Scientist: The target is the phenylalanyl-tRNA synthetase subunit alpha from the Bacteroidota/Chlorobiota group, possibly a single domain of it.
Target sequence: MKKDIEFPQIENVFVTIAKNEEKDMWQVYLLNRHQEQLDTVMVTSKGYGKKGGKEQKTSVLRHMIPQIEPGEYALIEPIDQQVFHLNNEYWVSFFIKGQLYDKKYIFVPETIIQDNLSFIKELGMQGVLHQ
Starting nanobody: QVQLQESGGGLVQAGGSLRLSCAASGNQSGLISMGWYRQAPGKEREFVASIIFLGLIYYADSVKGRFTISRDNAKNTVYLQMNSLKPEDTAVYYCAVIGLDEEEFGQFDRYWGQGTQVTVSS

Modelled complex:
């Protein structure tokens, strides 16, 4: 029995960490800028890194979003500024027309800073779009 | 580990029908998709049909309207009913399942069966 452990990646599906000024909070979104619907979207998030030479980790969270239409977005979770010094990893999987795609998005320390903010038009918010 | 056993292949005349079966056994926790791929001589393996978590069903354009995928949850078995077969459908048909990786949290793997030959004569 042969198993595949890597799936093809697809362009124009992004994770962004954006500031919601109305709620005074940061939020993580998945953006579908691809031309096809994403089905059964699974997102696993975790944070990890070091502070003062000591290892730090966050909880591992899993989210499921039934579908995201082309040009649409979905809220994944809020994110606290106190974890911006960690690597914040988002492993995203979804189906397009019955075939699985996945991608790992990692926001390394100091990614979420004023100089890296840009306007995310779908959200109407300033944020960092994972390059 | 999940184990996959395909059956139902064979030789059939163009215009005929075959029904493929794929029984899954072993560790089936975390399965999110069961489906079929095929590979003709000298060609890349291509998608045919799948049933995804929550019952979504997809077909490749080349088989829509002729092939029907279905599932028997009690037997953990997926079927492919192939009607109006064409010589172009000649290939080894592989069952595939997608499930959670046993070691990497949040990652999925695809597992393949051994394949069953379908030959459509003119």
């Amino acid at each position: 029995m042969k198993k595949d452990i890597e799936f093809p990646q697809i362009e124009n599906v992004f994770v962004t960490i954006a500031k919601n000024e109305e709620k005074d909070m940061w939020q993580v979104y998945l953006l579908n800028r691809h031309q096809e619907q994403l089905d059964t979207v699974m997102v696993t998030s975790k944070g990890y890194g070091k502070k003062g030479g000591k290892e730090q980790k966050t909880s591992v969270l899993r989210h499921m979003i039934p579908q995201i239409e082309p040009g649409e977005y979905a809220l994944i979770e809020p994110i606290d500024q106190q974890v911006f010094h960690l690597n914040n990893e988002y492993w995203v999987s979804f189906f397009i027309k019955g075939q699985l795609y996945d991608k790992k998005y990692i926001f390394v320390p100091e990614t979420i800073i004023q100089d890296n903010l840009s306007f995310i038009k779908e959200l109407g918010m300033q944020g960092v779009l994972h390059q | 580990q999940v184990q996959l056993q395909e059956s139902g292949g064979g030789l059939v005349q163009a215009g005929g029908s075959l029904r493929l079966s794929c029984a899954a056994s072993g560790n089936q926790s975390g399965l999110i998709s069961m489906g079929w791929y095929r590979q003709a001589p000298g060609k890349e393996r291509e998608f045919v049909a799948s049933i995804i978590f929550l019952g979504l069903i997809y077909y490749a354009d080349s088989v829509k309207g002729r092939f029907t995928i279905s599932r028997d949850n009690a037997k953990n078995t997926v079927y492919l009913q192939m009607n109006s077969l064409k010589p172009e459908d000649t290939a080894v048909y592989y069952c595939a399942v997608i499930g959670l990786d046993e070691e990497e949290f949040g990652q999925f793997d695809r597992y393949w069966g051994q394949g069953t030959q379908v030959t459509v004569s003119s």
The structures and binding effects we discuss are all computed, so take them as model predictions, not as experimental results.

Scientist: Numbering each chain sequentially, take the binder's Leu56 in CDR2 and Phe108 in CDR3. The starting design has no pose the model is sure of, so their old contacts can't be read. True or false: p.Leu56Lys + p.Phe108Val would cost the binder some of its binding to the target.

Colleague: False; it is predicted to gain binding, and it becomes the parent. In the modelled complex, Lys56 forms a salt bridge with the target's Asp39, and Val108 sits against the target's Phe7 and Leu100. Opposite charges at position 56 and a greasy side chain on a greasy patch at 108 probably both suit this surface, though the pair was tried together.

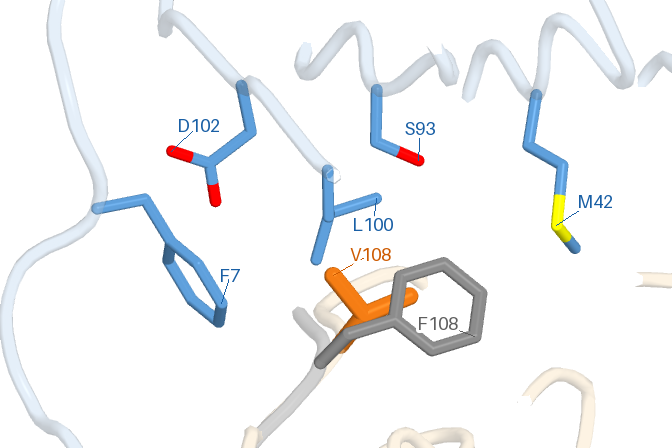
Close-up of p.Phe108Val, with the old side chain in gray, the new one in orange and the target's Phe7, Met42, Ser93, Leu100 and Asp102 in blue. These views use one predicted model apiece and draw its polar contacts as dashes; a bond that most other predictions lack is treated as absent in the text.

Scientist: Next, p.Ile52Gln + p.Glu104Tyr + p.Gln107Leu. In the parent, Ile52 of CDR2 lies against the target's Phe95 and Gly98. In CDR3, Gln107 rests on the target's Trp91, while Glu104 has no steady contact. Does this trio strengthen how the binder holds onto the target?

Colleague: No, binding is predicted to get much weaker, so the parent stays. The model no longer settles on a reliable pose, which leaves no new contacts to read. One plausible factor is Gln52, which puts a polar side chain where a greasy one met Phe95. The other two replacements could matter as much.

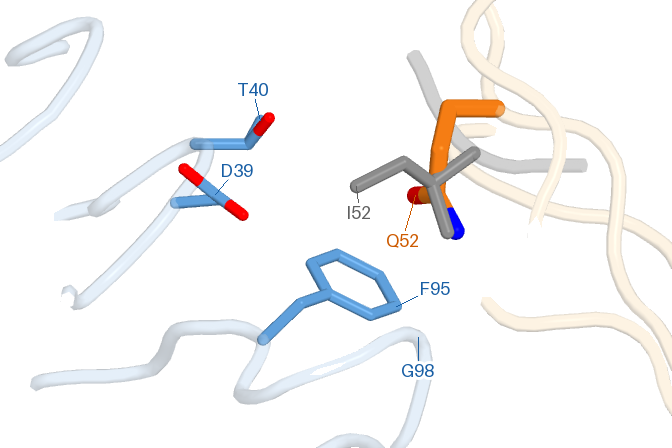
Close-up of p.Ile52Gln, with the target's Asp39, Thr40, Phe95 and Gly98.

Scientist: Now two CDR3 positions. Ile98 packs against the target's Phe95 and Leu100, and Gly106 offers only a backbone hydrogen bond to the target's Thr44. Does p.Ile98Val + p.Gly106Phe improve binding to the target?

Colleague: Yes, by prediction, and the pair is carried forward. Phe106 keeps the backbone bond to Thr44 and adds packing on the target's Met42 and Arg62. Val98 keeps Leu100 but loses Phe95. In CDR2, Tyr58 gives up its hydrogen bond to Asp39, while Ile52 and Lys56 now pack on that residue. The likeliest gain is the large aromatic side chain at 106, where glycine had none.

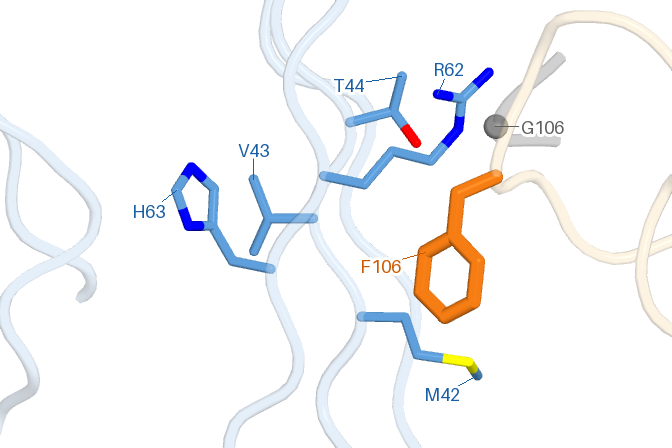
Close-up of p.Gly106Phe, with the target's Met42, Val43, Thr44, Arg62 and His63.

Scientist: In this parent, Ile52 touches the target's Asp39, Phe95 and Gly98, Leu54 of CDR2 has no steady contact, and Gln107 packs on Trp91. True or false: p.Ile52Leu + p.Leu54Asn + p.Gln107Arg would cost the binder some of its binding to the target.

Colleague: False; the model expects a gain, and all three replacements are kept. Asn54 now hydrogen-bonds to Asp39, Leu52 holds on to Phe95, and Arg107 still packs on Trp91. Lys56 picks up a hydrogen bond to the target's Gln67. A polar side chain facing Asp39 probably helps at 54, where leucine found nothing to hold.

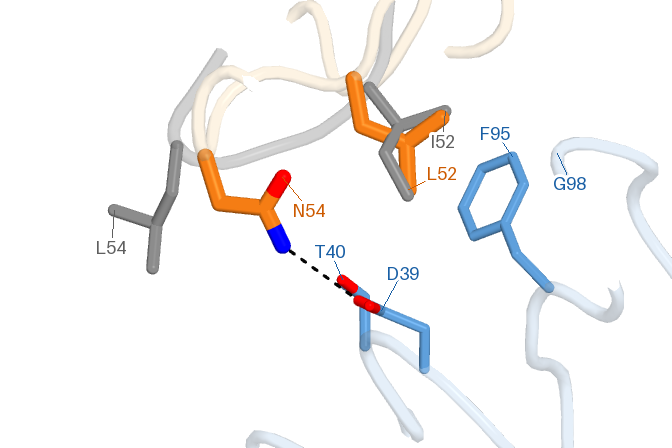
Close-up of p.Ile52Leu and p.Leu54Asn, with the target's Asp39, Thr40, Phe95 and Gly98.

Scientist: Two phenylalanines come next: Phe53 in CDR2, packed on the target's Thr40, and Phe105 in CDR3, packed on its Arg62. Does p.Phe53Ile + p.Phe105Ser strengthen how the binder holds onto the target?

Colleague: Yes, it is predicted to strengthen binding, and the pair joins the parent. Yet Ile53 only grazes Thr40, and Ser105 has no steady contact. Leu100 of the binder's CDR3 moves onto Arg62, while Ile32 of CDR1 loses Met42. These contacts don't explain the gain.

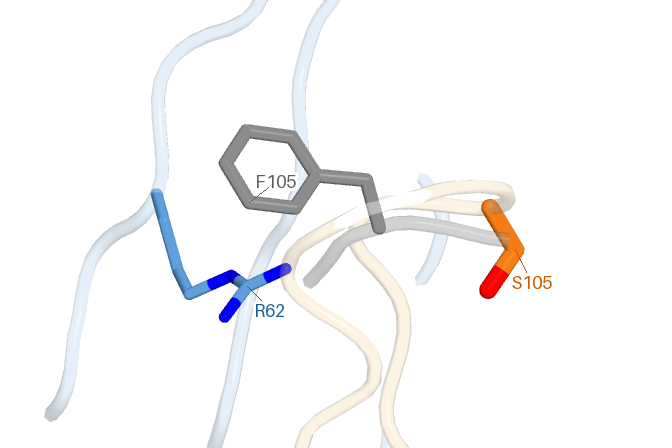
Close-up of p.Phe105Ser, with the target's Arg62.

Scientist: Ser50 of CDR2 hydrogen-bonds to the backbone of the target's Gly98, Ile53 grazes Thr40, and Tyr111 of CDR3 packs on the target's Lys2. Does p.Ser50Gly + p.Ile53Asp + p.Tyr111Phe improve binding to the target?

Colleague: No, it is predicted to make binding far worse, and the parent is unchanged. The reliable pose is gone, so new contacts can't be described. Glycine has no side chain to make Ser50's hydrogen bond, which may be part of the loss, but the trial doesn't separate the three.

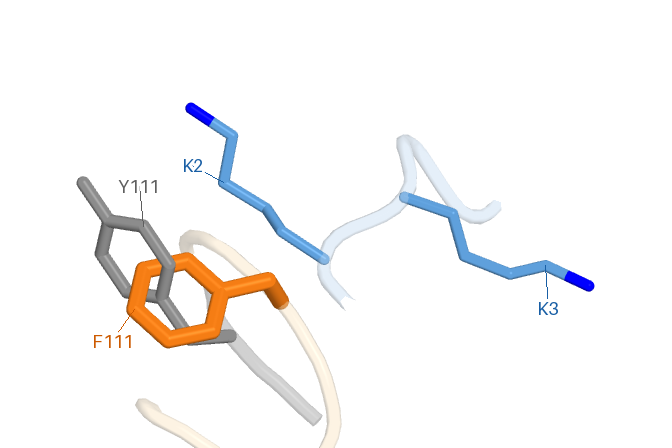
Close-up of p.Tyr111Phe, the variant laid onto the earlier design's pose, with the target's Lys2 and Lys3.

Scientist: Here Asn54 hydrogen-bonds to Asp39, while in CDR3 Glu102 grazes Arg62 and Arg110 packs on the target's Phe7. True or false: p.Asn54Ile + p.Glu102Asp + p.Arg110Thr would cost the binder some of its binding to the target.

Colleague: True, a large loss is predicted, and none of it is kept. Ile54 merely brushes Thr40, Asp102 has no steady contact, and Thr110 makes only light touches on Lys3, Phe7 and Leu100. Leu52 also lets go of Asp39. Isoleucine cannot hydrogen-bond through its side chain, a likely handicap beside Asp39.

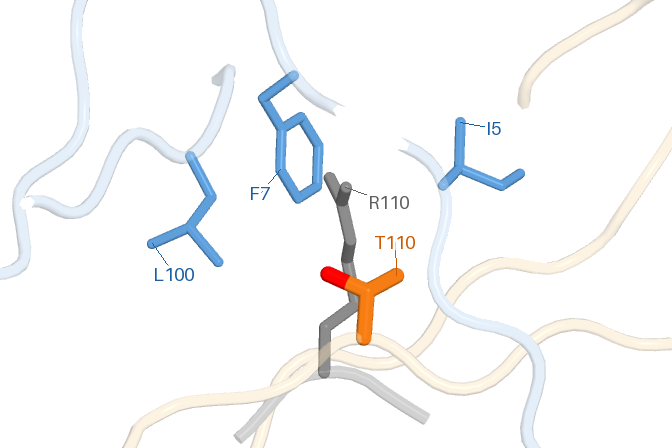
Close-up of p.Arg110Thr, with the target's Ile5, Phe7 and Leu100.

Scientist: Does p.Ile32Met + p.Leu52Val strengthen how the binder holds onto the target? In the parent, Ile32 packs on Phe95, and Leu52 on both Asp39 and Phe95.

Colleague: No, binding is predicted to get much weaker, so the parent stands. Met32 keeps Phe95 and adds Thr40, but Val52 just skims Gly98. Nearby, Asn54 loses its hydrogen bond to Asp39 and Lys56 its salt bridge there. Valine is smaller than leucine, so it may fill the space at 52 poorly.

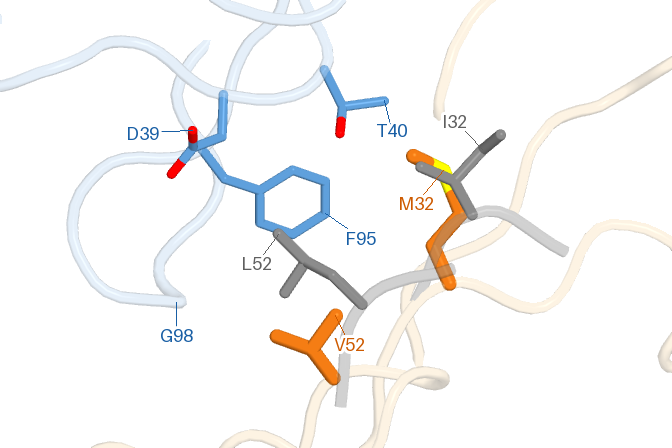
Close-up of p.Ile32Met and p.Leu52Val, with the target's Asp39, Thr40, Phe95 and Gly98.

Scientist: Two acidic CDR3 residues now. Asp101 makes a backbone hydrogen bond to the target's Arg62, and Glu102 lightly touches the same residue. Does p.Asp101Leu + p.Glu102Asp improve binding to the target?

Colleague: Yes, according to the model, and both are carried forward. Neither new residue has a steady contact. Instead, the backbone of neighboring Glu103 takes over the hydrogen bond to Arg62, Ser105 packs on Thr44, and Ile32 regains Met42. Those shifts accompany the gain, but they don't show why the replacements cause it.

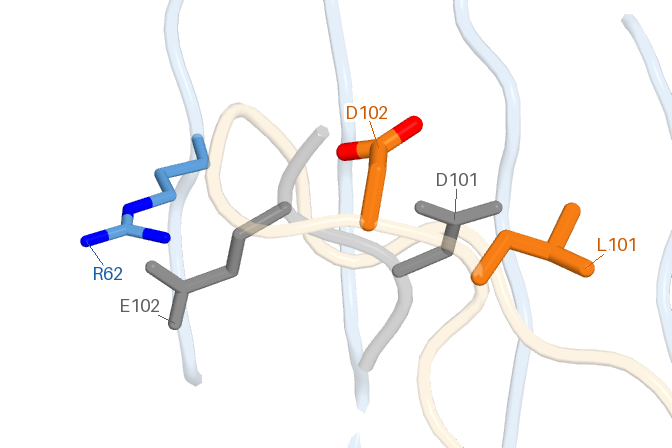
Close-up of p.Asp101Leu and p.Glu102Asp, with the target's Arg62.

Scientist: In the new parent, Ile32 packs on Met42 and Phe95, and Asn54 hydrogen-bonds to Asp39 and Thr40. True or false: p.Ile32Tyr + p.Asn54Gly would cost the binder some of its binding to the target.

Colleague: True, and the predicted loss is large; the parent remains. Tyr32 still covers Met42 and Phe95, but Gly54 touches nothing steadily. The pose shifts, and Phe106 trades Met42 and His63 for Val60. Losing the side chain that bonded to Asp39 and Thr40 is a reasonable suspect, though Tyr32 may also have disturbed the pose.

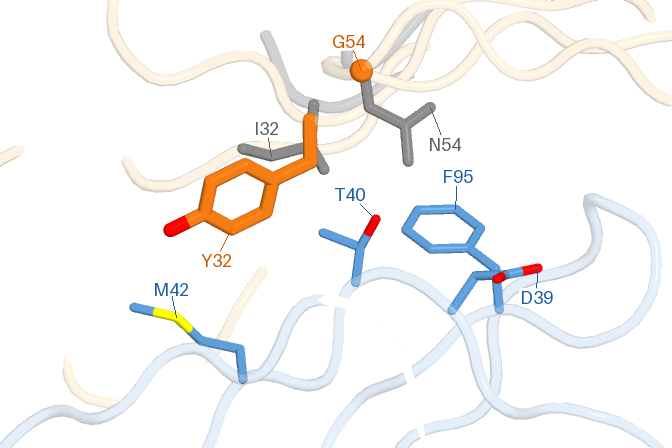
Close-up of p.Ile32Tyr and p.Asn54Gly, with the target's Asp39, Thr40, Met42 and Phe95.

Scientist: Ser50 still bonds to Gly98's backbone. Phe106 packs on Met42, Arg62, His63 and Met64 and keeps its backbone bond to Thr44, and Arg110 packs on Phe7. Does p.Ser50His + p.Phe106Gly + p.Arg110Tyr strengthen how the binder holds onto the target?

Colleague: No, the prediction is much weaker binding, and nothing is kept. His50 retains the bond to Gly98 and adds packing there and on Phe95. Tyr110 swaps Phe7 for Ile5 and Leu100. Gly106, however, barely reaches Thr44 and Trp91, and the pose shifts. Removing the aromatic side chain at 106 probably hurts, since its broad packing disappears.

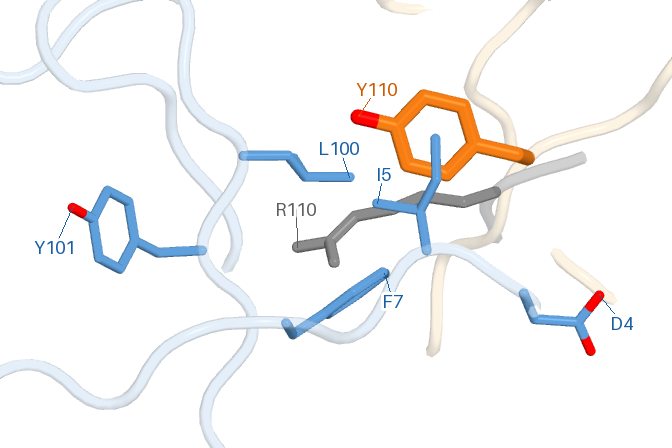
Close-up of p.Arg110Tyr, with the target's Asp4, Ile5, Phe7, Leu100 and Tyr101.

Scientist: Tyr58 of CDR2 hydrogen-bonds to Asp39 and packs on the target's Lys97 and Gly98. Arg107 packs on Thr44 and Trp91. Does p.Tyr58Leu + p.Arg107Gln improve binding to the target?

Colleague: No, it is predicted to make binding far worse, and the parent holds. With no dependable pose, the new contacts are unknown. Leucine lacks tyrosine's hydroxyl and so cannot replace a side-chain hydrogen bond to Asp39, which may contribute. Gln107 served in earlier parents, but its effect here isn't isolated.

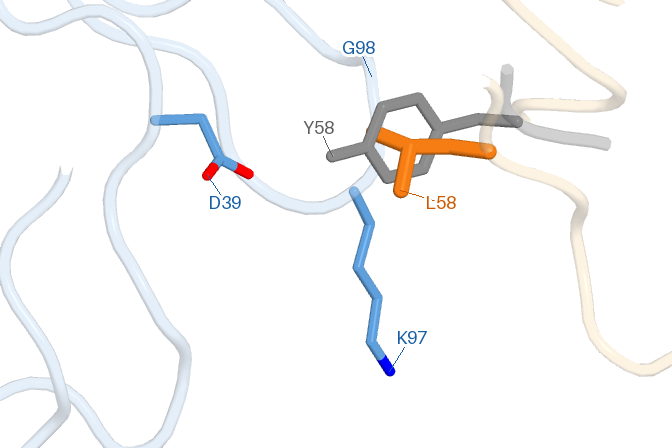
Close-up of p.Tyr58Leu, with the target's Asp39, Lys97 and Gly98.

Scientist: Three CDR3 positions: Val98 on Phe95 and Leu100, Ser105 on Thr44, and Arg107 on Thr44 and Trp91. True or false: p.Val98Ala + p.Ser105Thr + p.Arg107Thr would cost the binder some of its binding to the target.

Colleague: True, with a large predicted loss, so the parent stays. Ala98 only skims Phe95 and Leu100, Thr105 lightly touches Thr44 and Arg62, and Thr107 keeps Trp91 alone. Arg110 gains a salt bridge with the target's Asp102, evidently not enough to compensate. Alanine is probably too small to fill the greasy spot at 98.

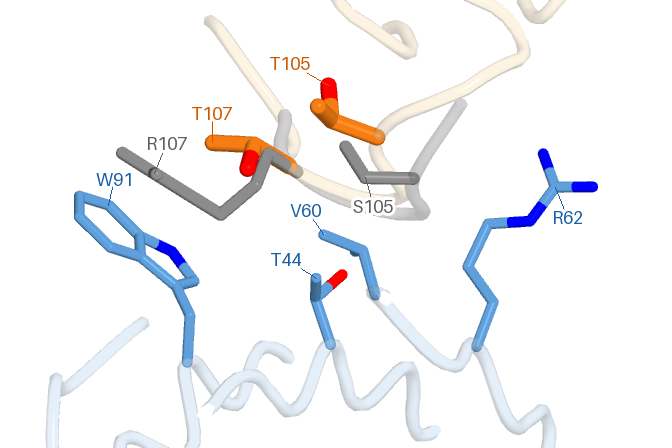
Close-up of p.Ser105Thr and p.Arg107Thr, with the target's Thr44, Val60, Arg62 and Trp91.

Scientist: Does p.Ser50Arg + p.Ser105Asn strengthen how the binder holds onto the target? Ser50 bonds to the backbone of Gly98, and Ser105 packs on Thr44.

Colleague: No, binding is predicted to become much weaker, and neither is kept. The model loses its reliable pose, so there are no contacts to compare. Arginine is far larger than serine and charged, which may not suit the spot beside Gly98. The part played by Asn105 is unclear.

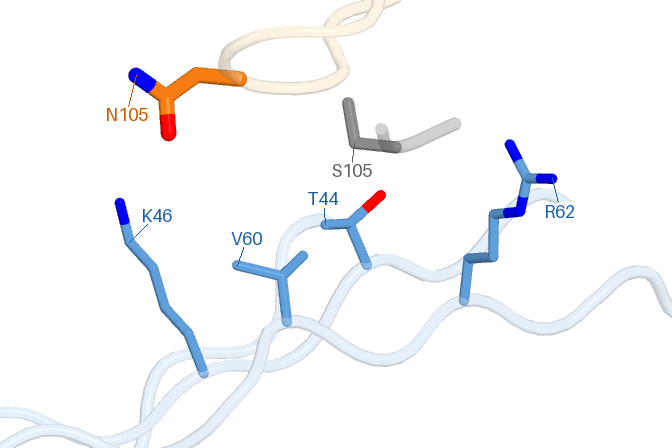
Close-up of p.Ser105Asn, the variant laid onto the earlier design's pose, with the target's Thr44, Lys46, Val60 and Arg62.

Scientist: Ile32 covers Met42 and Phe95, Asn54 bonds to Asp39 and Thr40, and Phe106 has its wide packing plus the backbone bond to Thr44. Does p.Ile32Val + p.Asn54Tyr + p.Phe106Asp improve binding to the target?

Colleague: No, the model makes it far worse, leaving the parent in place. Val32 and Tyr54 both find packing contacts, and Asp106 gains a salt bridge with the target's Lys46. But Asp106 also lies near the target's Glu89, a like charge, and the pose shifts. Ser50 loses its bond to Gly98. Trading a greasy aromatic for an acid at 106 is a likely weakness.

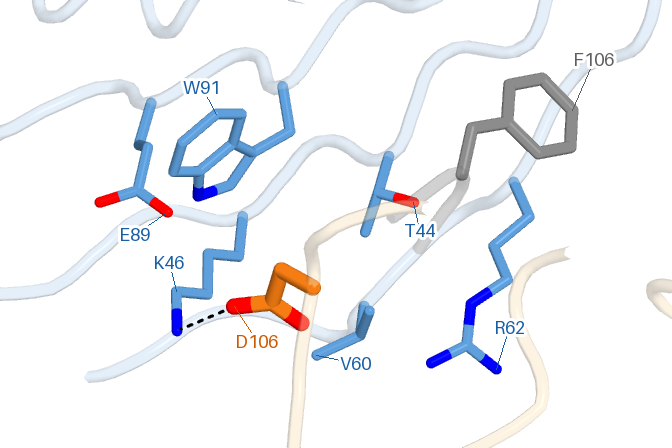
Close-up of p.Phe106Asp, the old binder laid onto the new pose, with the target's Thr44, Lys46, Val60, Arg62, Glu89 and Trp91.

Scientist: Gln28 in CDR1 has no steady contact, Ser33 in CDR1 packs on Phe95, and Arg110 packs on Phe7. True or false: p.Gln28Ile + p.Ser33Ala + p.Arg110Gln would cost the binder some of its binding to the target.

Colleague: False; a gain is predicted, and all three are carried forward. Ile28 still has no steady contact, Ala33 stays on Phe95, and Gln110 only grazes Phe7 and Leu100. The framework's Trp112 now packs on Ile5. Less polar alanine may suit Phe95 better, but the contacts don't settle which replacement matters.

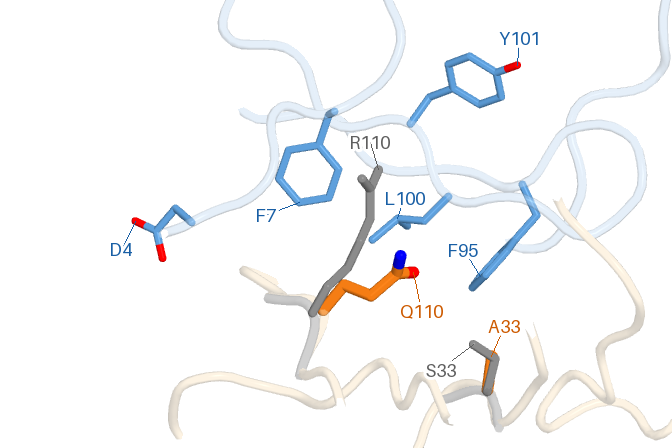
Close-up of p.Ser33Ala and p.Arg110Gln, with the target's Asp4, Phe7, Phe95, Leu100 and Tyr101.

Scientist: Which design stands best overall?

Colleague: This last parent, predicted to bind far better than the starting nanobody.
Final sequence: QVQLQESGGGLVQAGGSLRLSCAASGNISGLIAMGWYRQAPGKEREFVASILINGKIYYADSVKGRFTISRDNAKNTVYLQMNSLKPEDTAVYYCAVVGLLDEESFRVDQYWGQGTQVTVSS

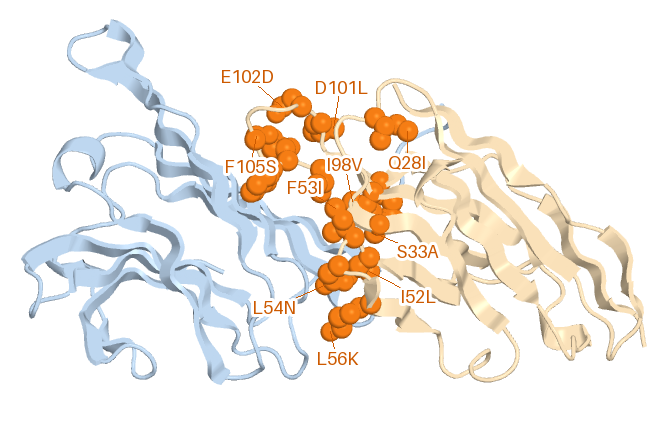
The whole final complex, with the target in pale blue, the binder in pale orange and the side chains that differ from the start as orange spheres.

Scientist: So what does this target want from a binder?

Colleague: The predictions favor greasy side chains over the target's Met42, Phe95 and Leu100: Ile32, Ala33, Leu52, Val98 and Val108 fill that role. Beside them, Asp39 calls for polar or positive partners, here Asn54, Lys56 and Tyr58. Phe106 should stay large and aromatic to cover Met42, Arg62, His63 and Met64; glycine and aspartate there both appear in losing sets. Arg107 on Thr44 and Trp91 is worth keeping.

Small Ser50, bonded to Gly98's backbone, also looks worth keeping, since glycine, histidine and arginine all came with large predicted losses. Ser105 belongs to the best design, while threonine and asparagine there came with losses. Position 110 is less clear: glutamine is in the best design, arginine served before it, and threonine and tyrosine were in losing sets.

Avoid a polar glutamine or a smaller valine at 52, alanine at 98, and anything at 54 that gives up the bond to Asp39. Hold all this with some doubt: every trial combined replacements, so none was tested alone.